Shaping a minibinder against a maleylpyruvate isomerase domain protein

The starting design is a helical minibinder of 79 residues, set against a mycothiol-dependent maleylpyruvate isomerase metal-binding domain-containing protein. Every structure here is computed, and every verdict on binding comes from prediction rather than measurement.

Target sequence: MNSEKNTHPSAELIRDETFAERARMVDLLNGLDSHDWSAPSLCTGWRVREVVAHMTMAYRHRGLRFLLGLARRGFRFNDFADHLAHEDTNTLTNADLLAALRENIRNPWRPPGGGPVGALSHDVIHGLDITEPLGLASAPAERIRLVLEQAGEKNLAYFGTDLTGVRLIAEDAEFSMGTGPREVRASAREMLLTVTGRRPLRDQSPPRR

Starting binder: MDAEELIRKIKKLARKVKRLLKSKRKITKEEKEEIEEEQDDLSDDLMAWQASGGGKKVNPKLKRAFRALVRALLALAKK

Predicted starting complex, target first:
């Protein structure tokens, strides 16, 4: 009997949300001009076009050649990823980069096993690296919630985000993290930016009209 | 996937490649295709591990396992 009840989202839901996020980003990128593609992203040293090259990297760089390239760089992943992003933007046009994402909306790229960040998290987080500086719409709050649930406590420790004394509560999705007495309310988008170290934890100053 | 899971996966593939190297017969087309598929799968896992924040610092156990695998793959390619 395969009847285990699980609070984690199904693999089918994660797959469908990944496809939807890729499609959403294709639509947004299709509306950009060359100035937008060359604008800085949230990733230091990367333009929007380097972020798209990185988001599509797995579709060009796989197998033995990838493993050998990483070995040549001493297993220094971030250096290798940066090298590949710039190599790709030196050889591919913005149209090529957009086509790579469009042609791979339904690519069955396998995420890591249960718990670790997967393709959905990769696409949503890097999507924010594009949409935030350009003032474009982020992923829906419910999609971001799925990423936050997968990224959880391990990503906080990794990014050095200190929630001591704080409980973050999403205003636009059913999600919270942290156990402190001080409640900080934010959108799921703001929470993900905080959890991934893209935004510092800010005080609770209400916006003015 | 955490680093320990990734190390186990790398070591499993390395053992499989080493068994093929010890065989005196030629590698079949099916065996070659399976190894290539596992190489693709591993590269995807490494990218996902990096995307989750892995790889900011070099993990010595992971690097050692990875180097052993690459050596085995290069030896297999020469065979």
């Amino acid at each position: 009997m395969n009847s285990e009840k699980n609070t984690h989202p199904s693999a089918e839901l994660i797959r469908d949300e990944t496809f939807a996020e890729r499609a959403r980003m294709v639509d947004l990128l299709n509306g950009l001009d060359s100035h937008d593609w060359s604008a800085p992203s949230l990733c230091t040293g990367w333009r929007v076009r380097e972020v798209v090259a990185h988001m599509t990297m797995a579709y060009r760089h796989r197998g033995l050649r990838f493993l050998l390239g990483l070995a040549r760089r001493g297993f220094r992943f971030n250096d290798f990823a940066d090298h590949l992003a710039h190599e790709d933007t030196n050889t591919l046009t913005n149209a090529d980069l957009l086509a790579a994402l469009r042609e791979n909306i339904r690519n069955p790229w396998r995420p890591p096993g249960g718990g670790p960040v997967g393709a959905l998290s990769h696409d949503v987080i890097h999507g924010l690296d594009i949409t935030e500086p350009l003032g474009l719409a982020s992923a829906p709050a419910e999609r971001i919630r799925l990423v936050l649930e997968q990224a959880g406590e391990k990503n906080l420790a990794y990014f050095g985000t200190d929630l001591t004394g704080v409980r973050l509560i999403a205003e636009d999705a059913e999600f919270s993290m942290g156990t402190g007495p001080r409640e900080v309310r934010a959108s799921a988008r703001e929470m993900l930016l905080t959890v991934t170290g893209r935004r510092p934890l800010r005080d609770q100053s209400p916006p003015r009209r | 996937m955490d680093a320990e899971e990734l190390i186990r996966k790398i070591k499993k593939l390395a053992r499989k490649v080493k068994r093929l190297l010890k065989s005196k017969r030629k590698i079949t087309k099916e065996e070659k295709e399976e190894i290539e598929e596992e190489q693709d799968d591993l590269s995807d896992d490494l990218m996902a591990w990096q995307a989750s924040g892995g790889g900011k610092k070099v993990n010595p156990k992971l690097k050692r396992a990875f180097r052993a695998l690459v050596r085995a793959l290069l030896a297999l390619a020469k065979k």

The binder touches the target mainly through its second and third helices. On the second, Asp40 and Asp44 form salt bridges with the target's Arg62, while Leu42, Leu46 and Met47 meet nonpolar surface. The third lies along the target's stretch from Leu64 to Phe75. This design is our first lead.

The first design changes glutamine 50 to phenylalanine and arginine 67 to glutamine, a pair predicted to benefit binding. On the second helix, Gln50 touches the target's Phe77 and hydrogen-bonds to its Asn78; Phe50 gives up that bond but reaches the target's Leu70, Phe75 and Phe77. On the third helix, Gln67 meets the target's Ala71, where arginine has no steady partner. A ring plausibly suits this oily patch, though either mutation could contribute. Both enter the current lead.

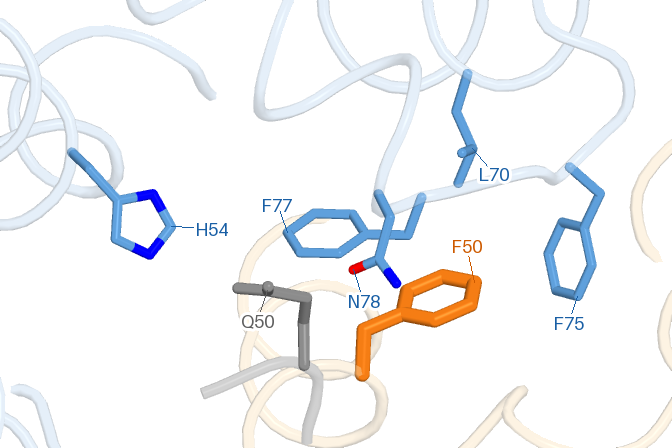
Glutamine 50 to phenylalanine near the target's Leu70, Phe75, Phe77 and Asn78, with the old side chain gray, the new one orange and target residues blue. These views use one predicted model apiece and draw its polar contacts as dashes; the discussion ignores those that don't recur across predictions.

With serine 43 to arginine, the modelled interface becomes neither stronger nor weaker. This second-helix position trades a hydrogen bond to the target's Gly63 backbone for bonds to its Ala58 and His61 backbones. It also brings positive charge near the target's Arg62, which loses its salt bridge to the binder's Asp44. Gains and losses may cancel, and serine stays.

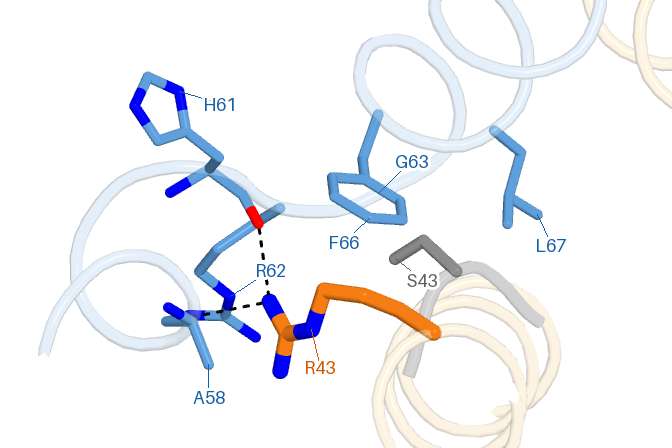
Serine 43 to arginine, with the target's Ala58, His61, Arg62 and Gly63.

Leucine 42 to aspartate renders the binder far less sticky in the prediction. Leucine rests against the target's Leu67 from the second helix, whereas the mutant cannot be placed reliably at all. Pressing a carboxylate against hydrocarbon probably costs water contacts with nothing in return. Leucine stays.

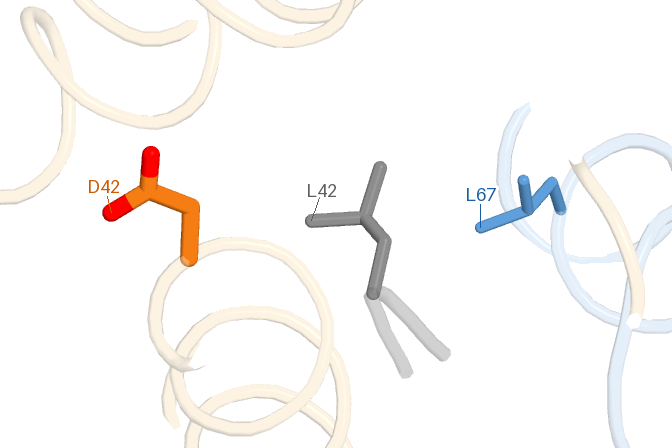
Leucine 42 to aspartate, overlaid on the earlier pose beside the target's Leu67.

When aspartate 40 to tyrosine, leucine 42 to tyrosine and phenylalanine 50 to lysine are introduced together, predicted binding declines sharply. In the current lead, these second-helix residues engage the target's Arg62, Leu67 and Phe75/Phe77 patch, respectively. The mutant has no trustworthy pose, so blame cannot be divided, and none is kept.

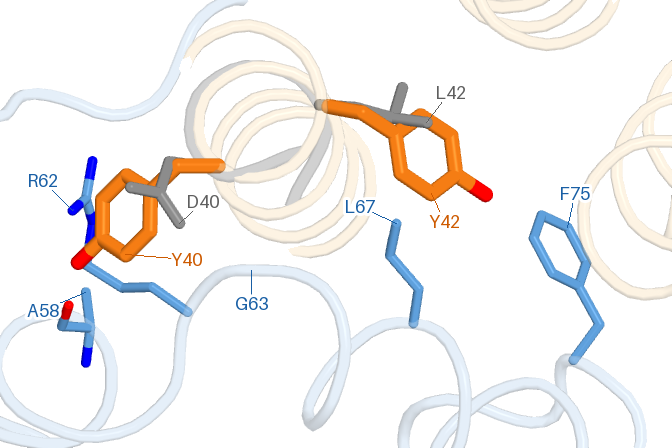
Aspartate 40 and leucine 42 to tyrosine, overlaid on the earlier pose near the target's Arg62 and Leu67.

A design with glutamine 39 to alanine, lysine 56 to alanine and glutamine 67 to phenylalanine should come out ahead of the current lead. Ala39, on the second helix, still touches the target's Gly63 and Leu64 but leaves its Leu67. Ala56, in a loop, stays against the target's Tyr158 without lysine's hydrogen bond to that backbone. Phe67 extends from the target's Ala71 to its Gly74 and Phe75. No single mutation can claim the gain, and all three are carried forward.

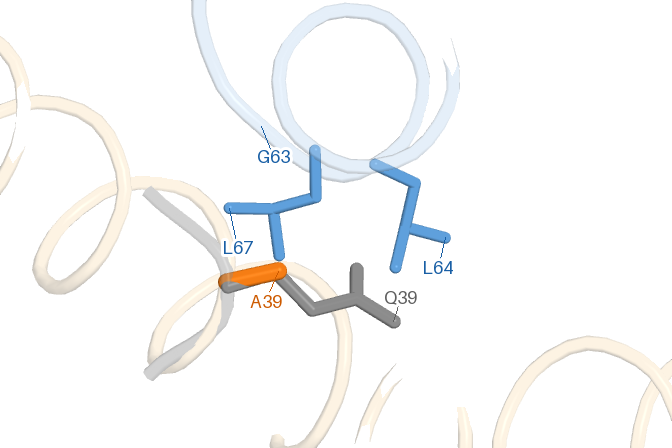
Glutamine 39 to alanine, with the target's Gly63, Leu64 and Leu67.

Applied to this binder, aspartate 40 to asparagine and alanine 56 to arginine are predicted to be neutral. Asn40 loses the salt bridge but still touches the target's Arg62 and hydrogen-bonds to its Gly63 backbone. Arg56 meets the target's Tyr158, as alanine does. The charge at position 40 looks dispensable, and the lead is unchanged.

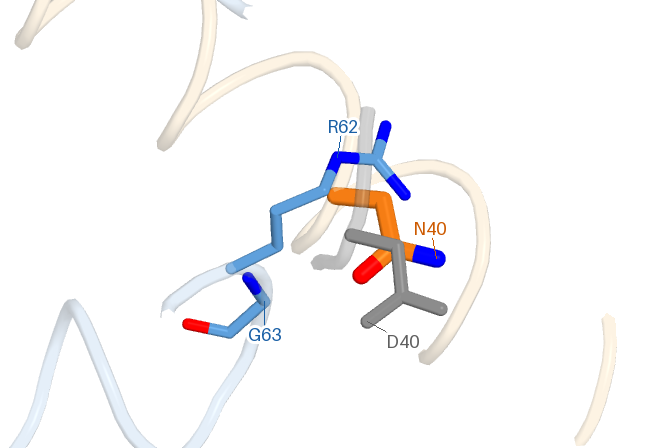
Aspartate 40 to asparagine, with the target's Arg62 and Gly63.

Under glutamate 38 to aspartate, aspartate 40 to asparagine and serine 52 to glycine, the computed interface keeps about the same strength. All lie on the second helix. Position 38 has no lasting contact either way, and position 52 merely grazes the target, at Lys154 before and Gly114 after. Asn40 again keeps its hydrogen bond without the salt bridge. None is adopted.

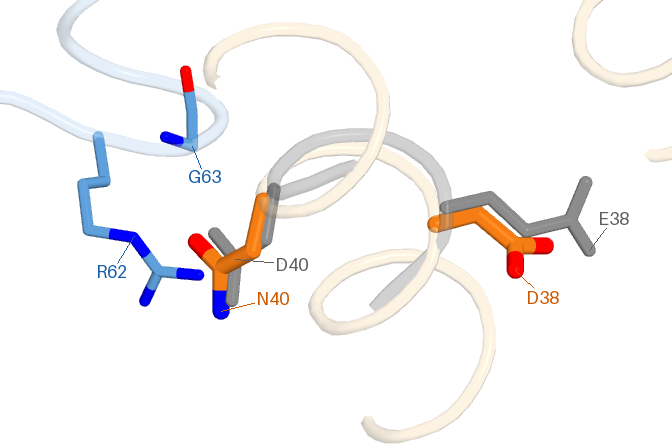
Aspartate 40 to asparagine and glutamate 38 to aspartate, with the target's Arg62 and Gly63.

Phenylalanine 66 to alanine with phenylalanine 67 to leucine leaves the binder less sticky in the model. Together the two third-helix rings cover the target's Leu67, Leu70, Ala71, Gly74 and Phe75; their replacements reach only Phe75. The binder's Leu42 and Leu46 also lose contacts. Reduced nonpolar coverage is the likely cause, and both rings stay.

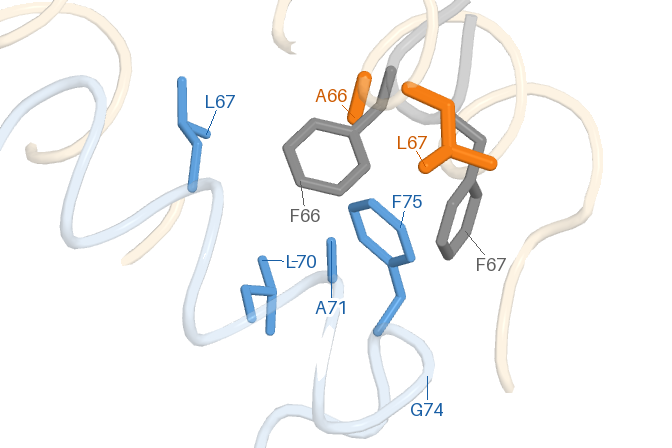
Phenylalanine 66 to alanine and phenylalanine 67 to leucine, with the target's Leu67, Leu70, Ala71, Gly74 and Phe75.

When alanine 51 to phenylalanine is introduced, predicted binding improves. From the second helix, alanine reaches only the target's His122. Phenylalanine keeps that neighbor and adds the target's His54, Met57, Phe77 and Trp109. The ring appears to fill a largely aromatic pocket that a methyl group leaves vacant. This mutation acts alone, so it earns the credit and joins the current lead.

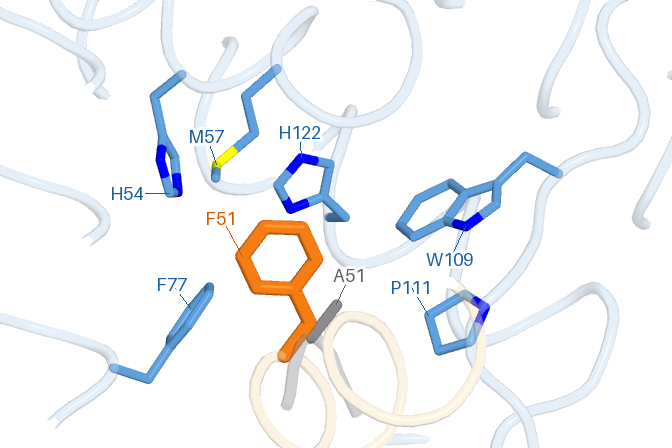
Alanine 51 to phenylalanine, with the target's His54, Met57, Phe77, Trp109 and His122.

If methionine 1 to leucine is tested, it should finish level with the current lead. Methionine, at the binder's tip, brushes the target's Pro112 and Gly113; leucine settles against Gly113 with a hydrogen bond between backbones. A chain end may be too mobile for that to matter. Methionine stays.

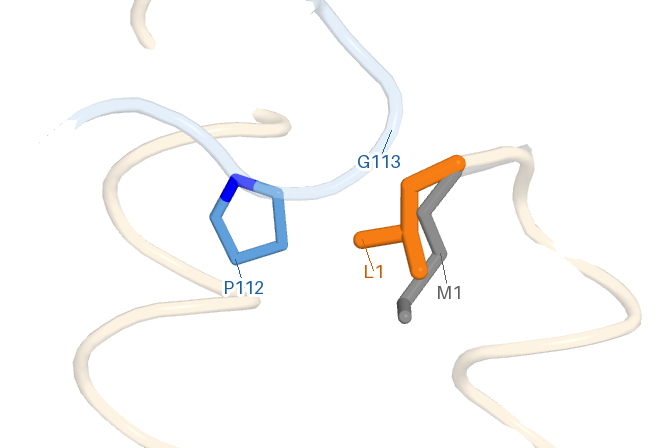
Methionine 1 to leucine, with the target's Pro112 and Gly113.

On its own, phenylalanine 66 to leucine is predicted to be detrimental. Leucine retains the target's Phi-ring neighbor Phe75 but loses its Leu67, Leu70 and Ala71, and the binder's Ala39 and Leu42 lose contacts too. New contacts from the binder's Leu46 and Val70 apparently do not compensate. As with alanine, the smaller side chain seems unable to span this surface, so phenylalanine stays.

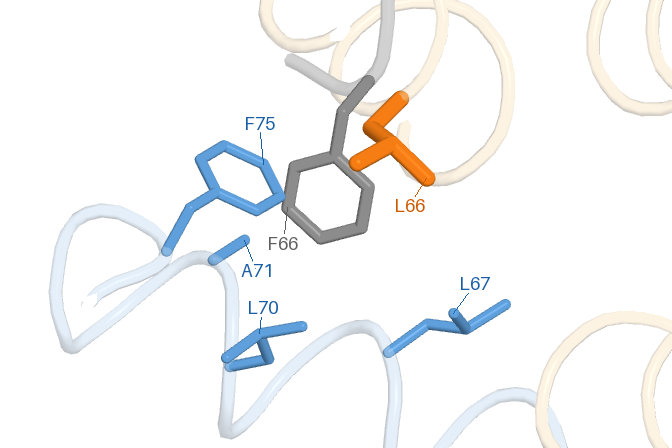
Phenylalanine 66 to leucine, with the target's Leu67, Leu70, Ala71 and Phe75.

Under alanine 65 to valine, phenylalanine 67 to glutamine and alanine 72 to leucine, the modelled interface grows neither stronger nor weaker. Of these third-helix positions, only 67 steadily touches the target. Glutamine gives up the target's Gly74 and Phe75 but hydrogen-bonds to its Ala71 backbone, while the binder's Trp49 picks up Phe75. The lead stands.

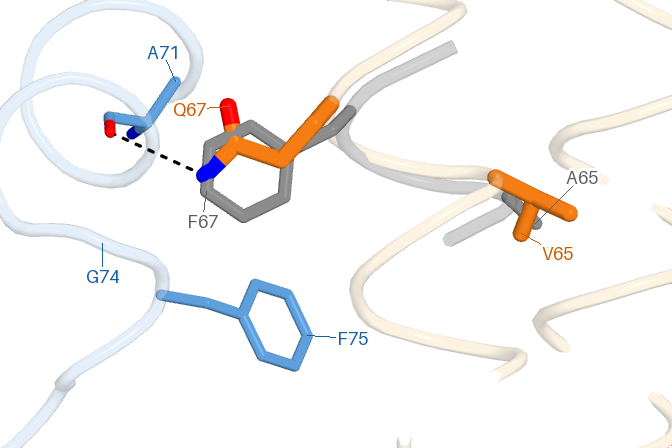
Phenylalanine 67 to glutamine and alanine 65 to valine, with the target's Ala71, Gly74 and Phe75.

Aspartate 40 to glutamate makes the binder no more or less sticky in the prediction. The longer acid keeps the salt bridge to the target's Arg62 and touches its Gly63, while the binder's Phe51 loses the target's Trp109. Either length seems acceptable, and aspartate stays.

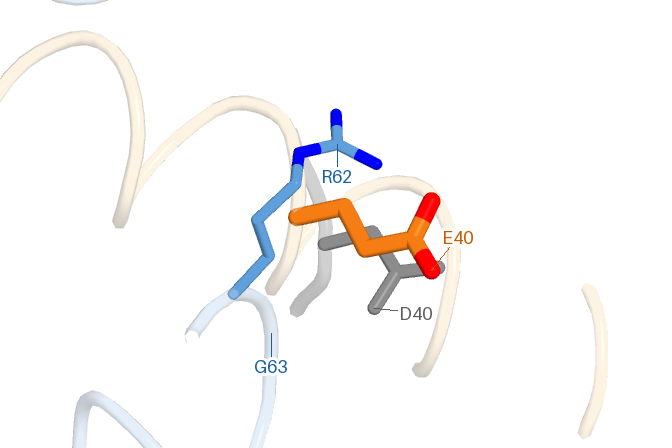
Aspartate 40 to glutamate, with the target's Arg62 and Gly63.

When lysine 22 to arginine and phenylalanine 67 to glutamine enter the current lead, predicted binding holds steady. Position 22, on the first helix, has no steady target contact either way. Gln67 again bonds to the target's Ala71 backbone, and the binder's Trp49 again meets the target's Phe75, perhaps offsetting the missing ring. Neither mutation is kept.

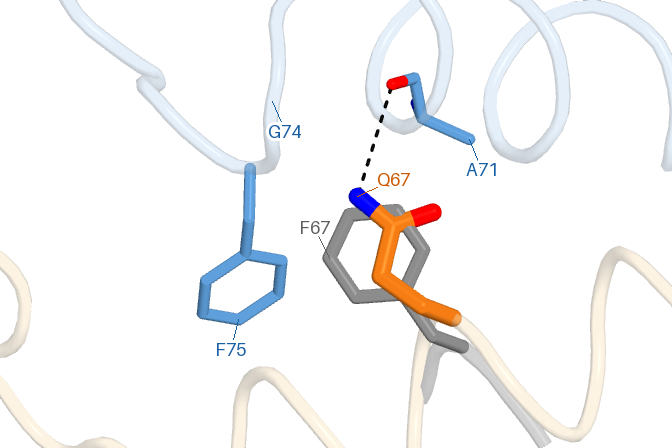
Phenylalanine 67 to glutamine, with the target's Ala71, Gly74 and Phe75.

Tested alone, phenylalanine 50 to lysine should fall far behind the current lead. Lysine still touches the target's Phe77 and gains hydrogen bonds to its Asn78 and Tyr158, but loses its Phe75. The binder's Phe51 also parts from the target's Phe77. The new bonds probably cannot repay the cost of putting a charge into an aromatic cluster. Phenylalanine stays.

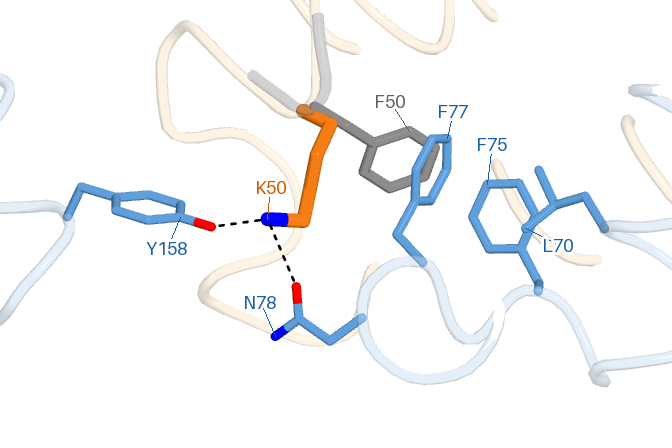
Phenylalanine 50 to lysine, with the target's Phe75, Phe77, Asn78 and Tyr158.

Phenylalanine 67 to glutamate is predicted to be neutral for binding. The ring's contacts with the target's Ala71, Gly74 and Phe75 vanish, and glutamate makes no steady replacements. This position probably sits at the rim, where a charge can face water, and its ring may have contributed little to the earlier three-mutation gain. The lead is retained.

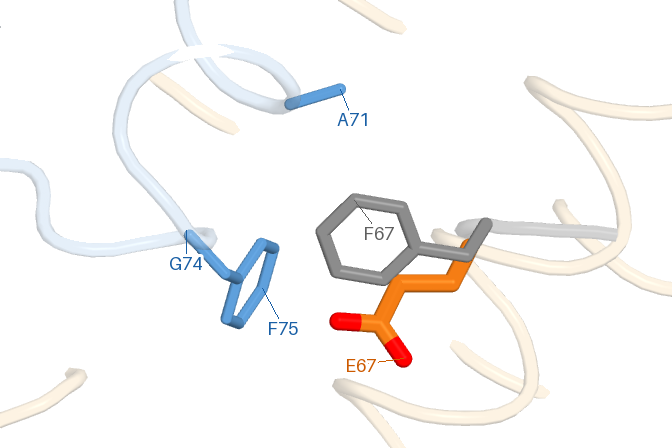
Phenylalanine 67 to glutamate, with the target's Ala71, Gly74 and Phe75.

With aspartate 45 to glutamine and leucine 73 to tyrosine, computed interface strength is essentially unchanged. Position 45, on the second helix, still touches the target's Pro112, and position 73, on the third, still touches its Leu64. Neither finds a new partner, and neither is adopted.

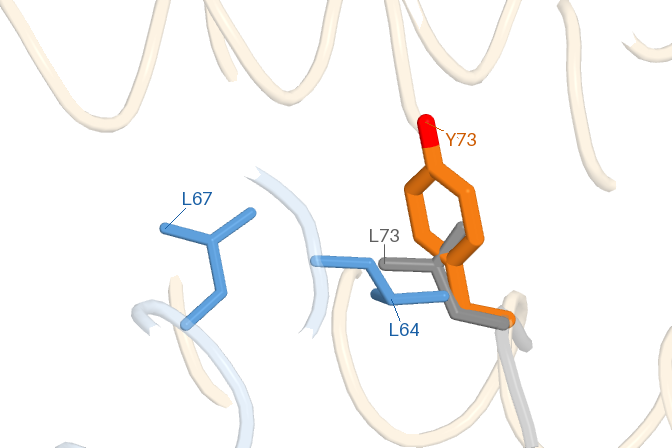
Leucine 73 to tyrosine, with the target's Leu64 and Leu67.

Serine 23 to glycine, isoleucine 27 to leucine and phenylalanine 67 to glutamine leave the binder about as sticky in the model. The first two sit in a loop without steady target contacts. Gln67 keeps only the target's Ala71, and the binder's Trp49 once more reaches the target's Phe75. The lead does not change.

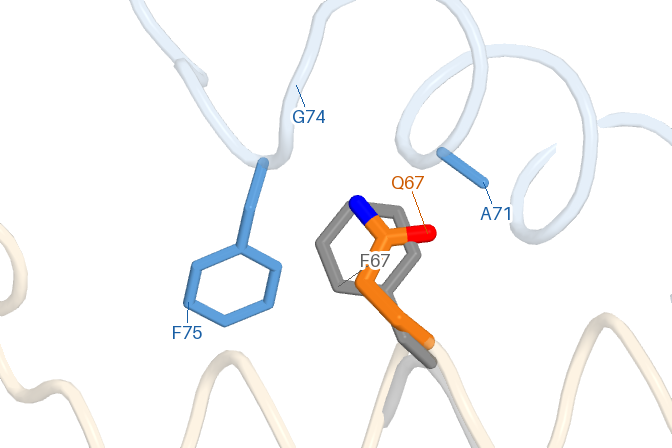
Phenylalanine 67 to glutamine, with the target's Ala71, Gly74 and Phe75.

The best design overall is the lead formed by alanine 51 to phenylalanine. It differs from the start at Ala39, Phe50, Phe51, Ala56 and Phe67, and is predicted to bind far better, with a confidently modelled interface.

Final binder: MDAEELIRKIKKLARKVKRLLKSKRKITKEEKEEIEEEADDLSDDLMAWFFSGGGAKVNPKLKRAFFALVRALLALAKK

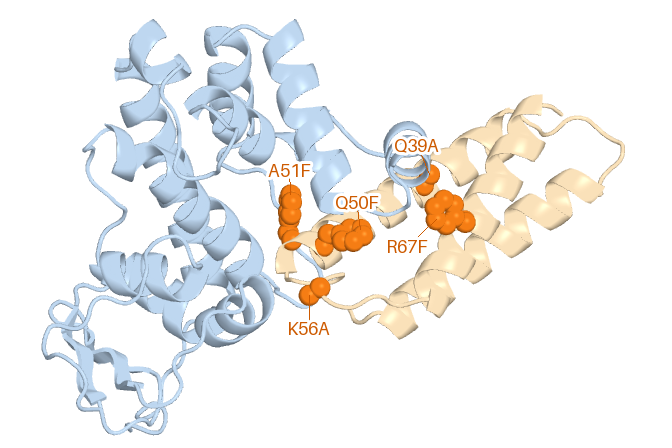
The final complex, with the target pale blue, the binder pale orange and side chains that differ from the start as orange spheres.

Against this target, the predictions favor large nonpolar side chains at a few central binder positions. They favor phenylalanine at 50 against the target's Phe75 and Phe77, at 51 in the pocket lined by its His54, Met57, Phe77, Trp109 and His122, and at 66 across its Leu67, Leu70, Ala71 and Phe75. Leucine suits binder position 42, beside the target's Leu67. Binder position 40, facing the target's Arg62, accepts either acid or asparagine, and position 67 tolerates aromatic, polar or acidic residues. The predictions argue against aspartate at 42, lysine at 50 and a smaller side chain at 66, and show no reward for the extra hydrogen bonds tried at 1, 43 and 50.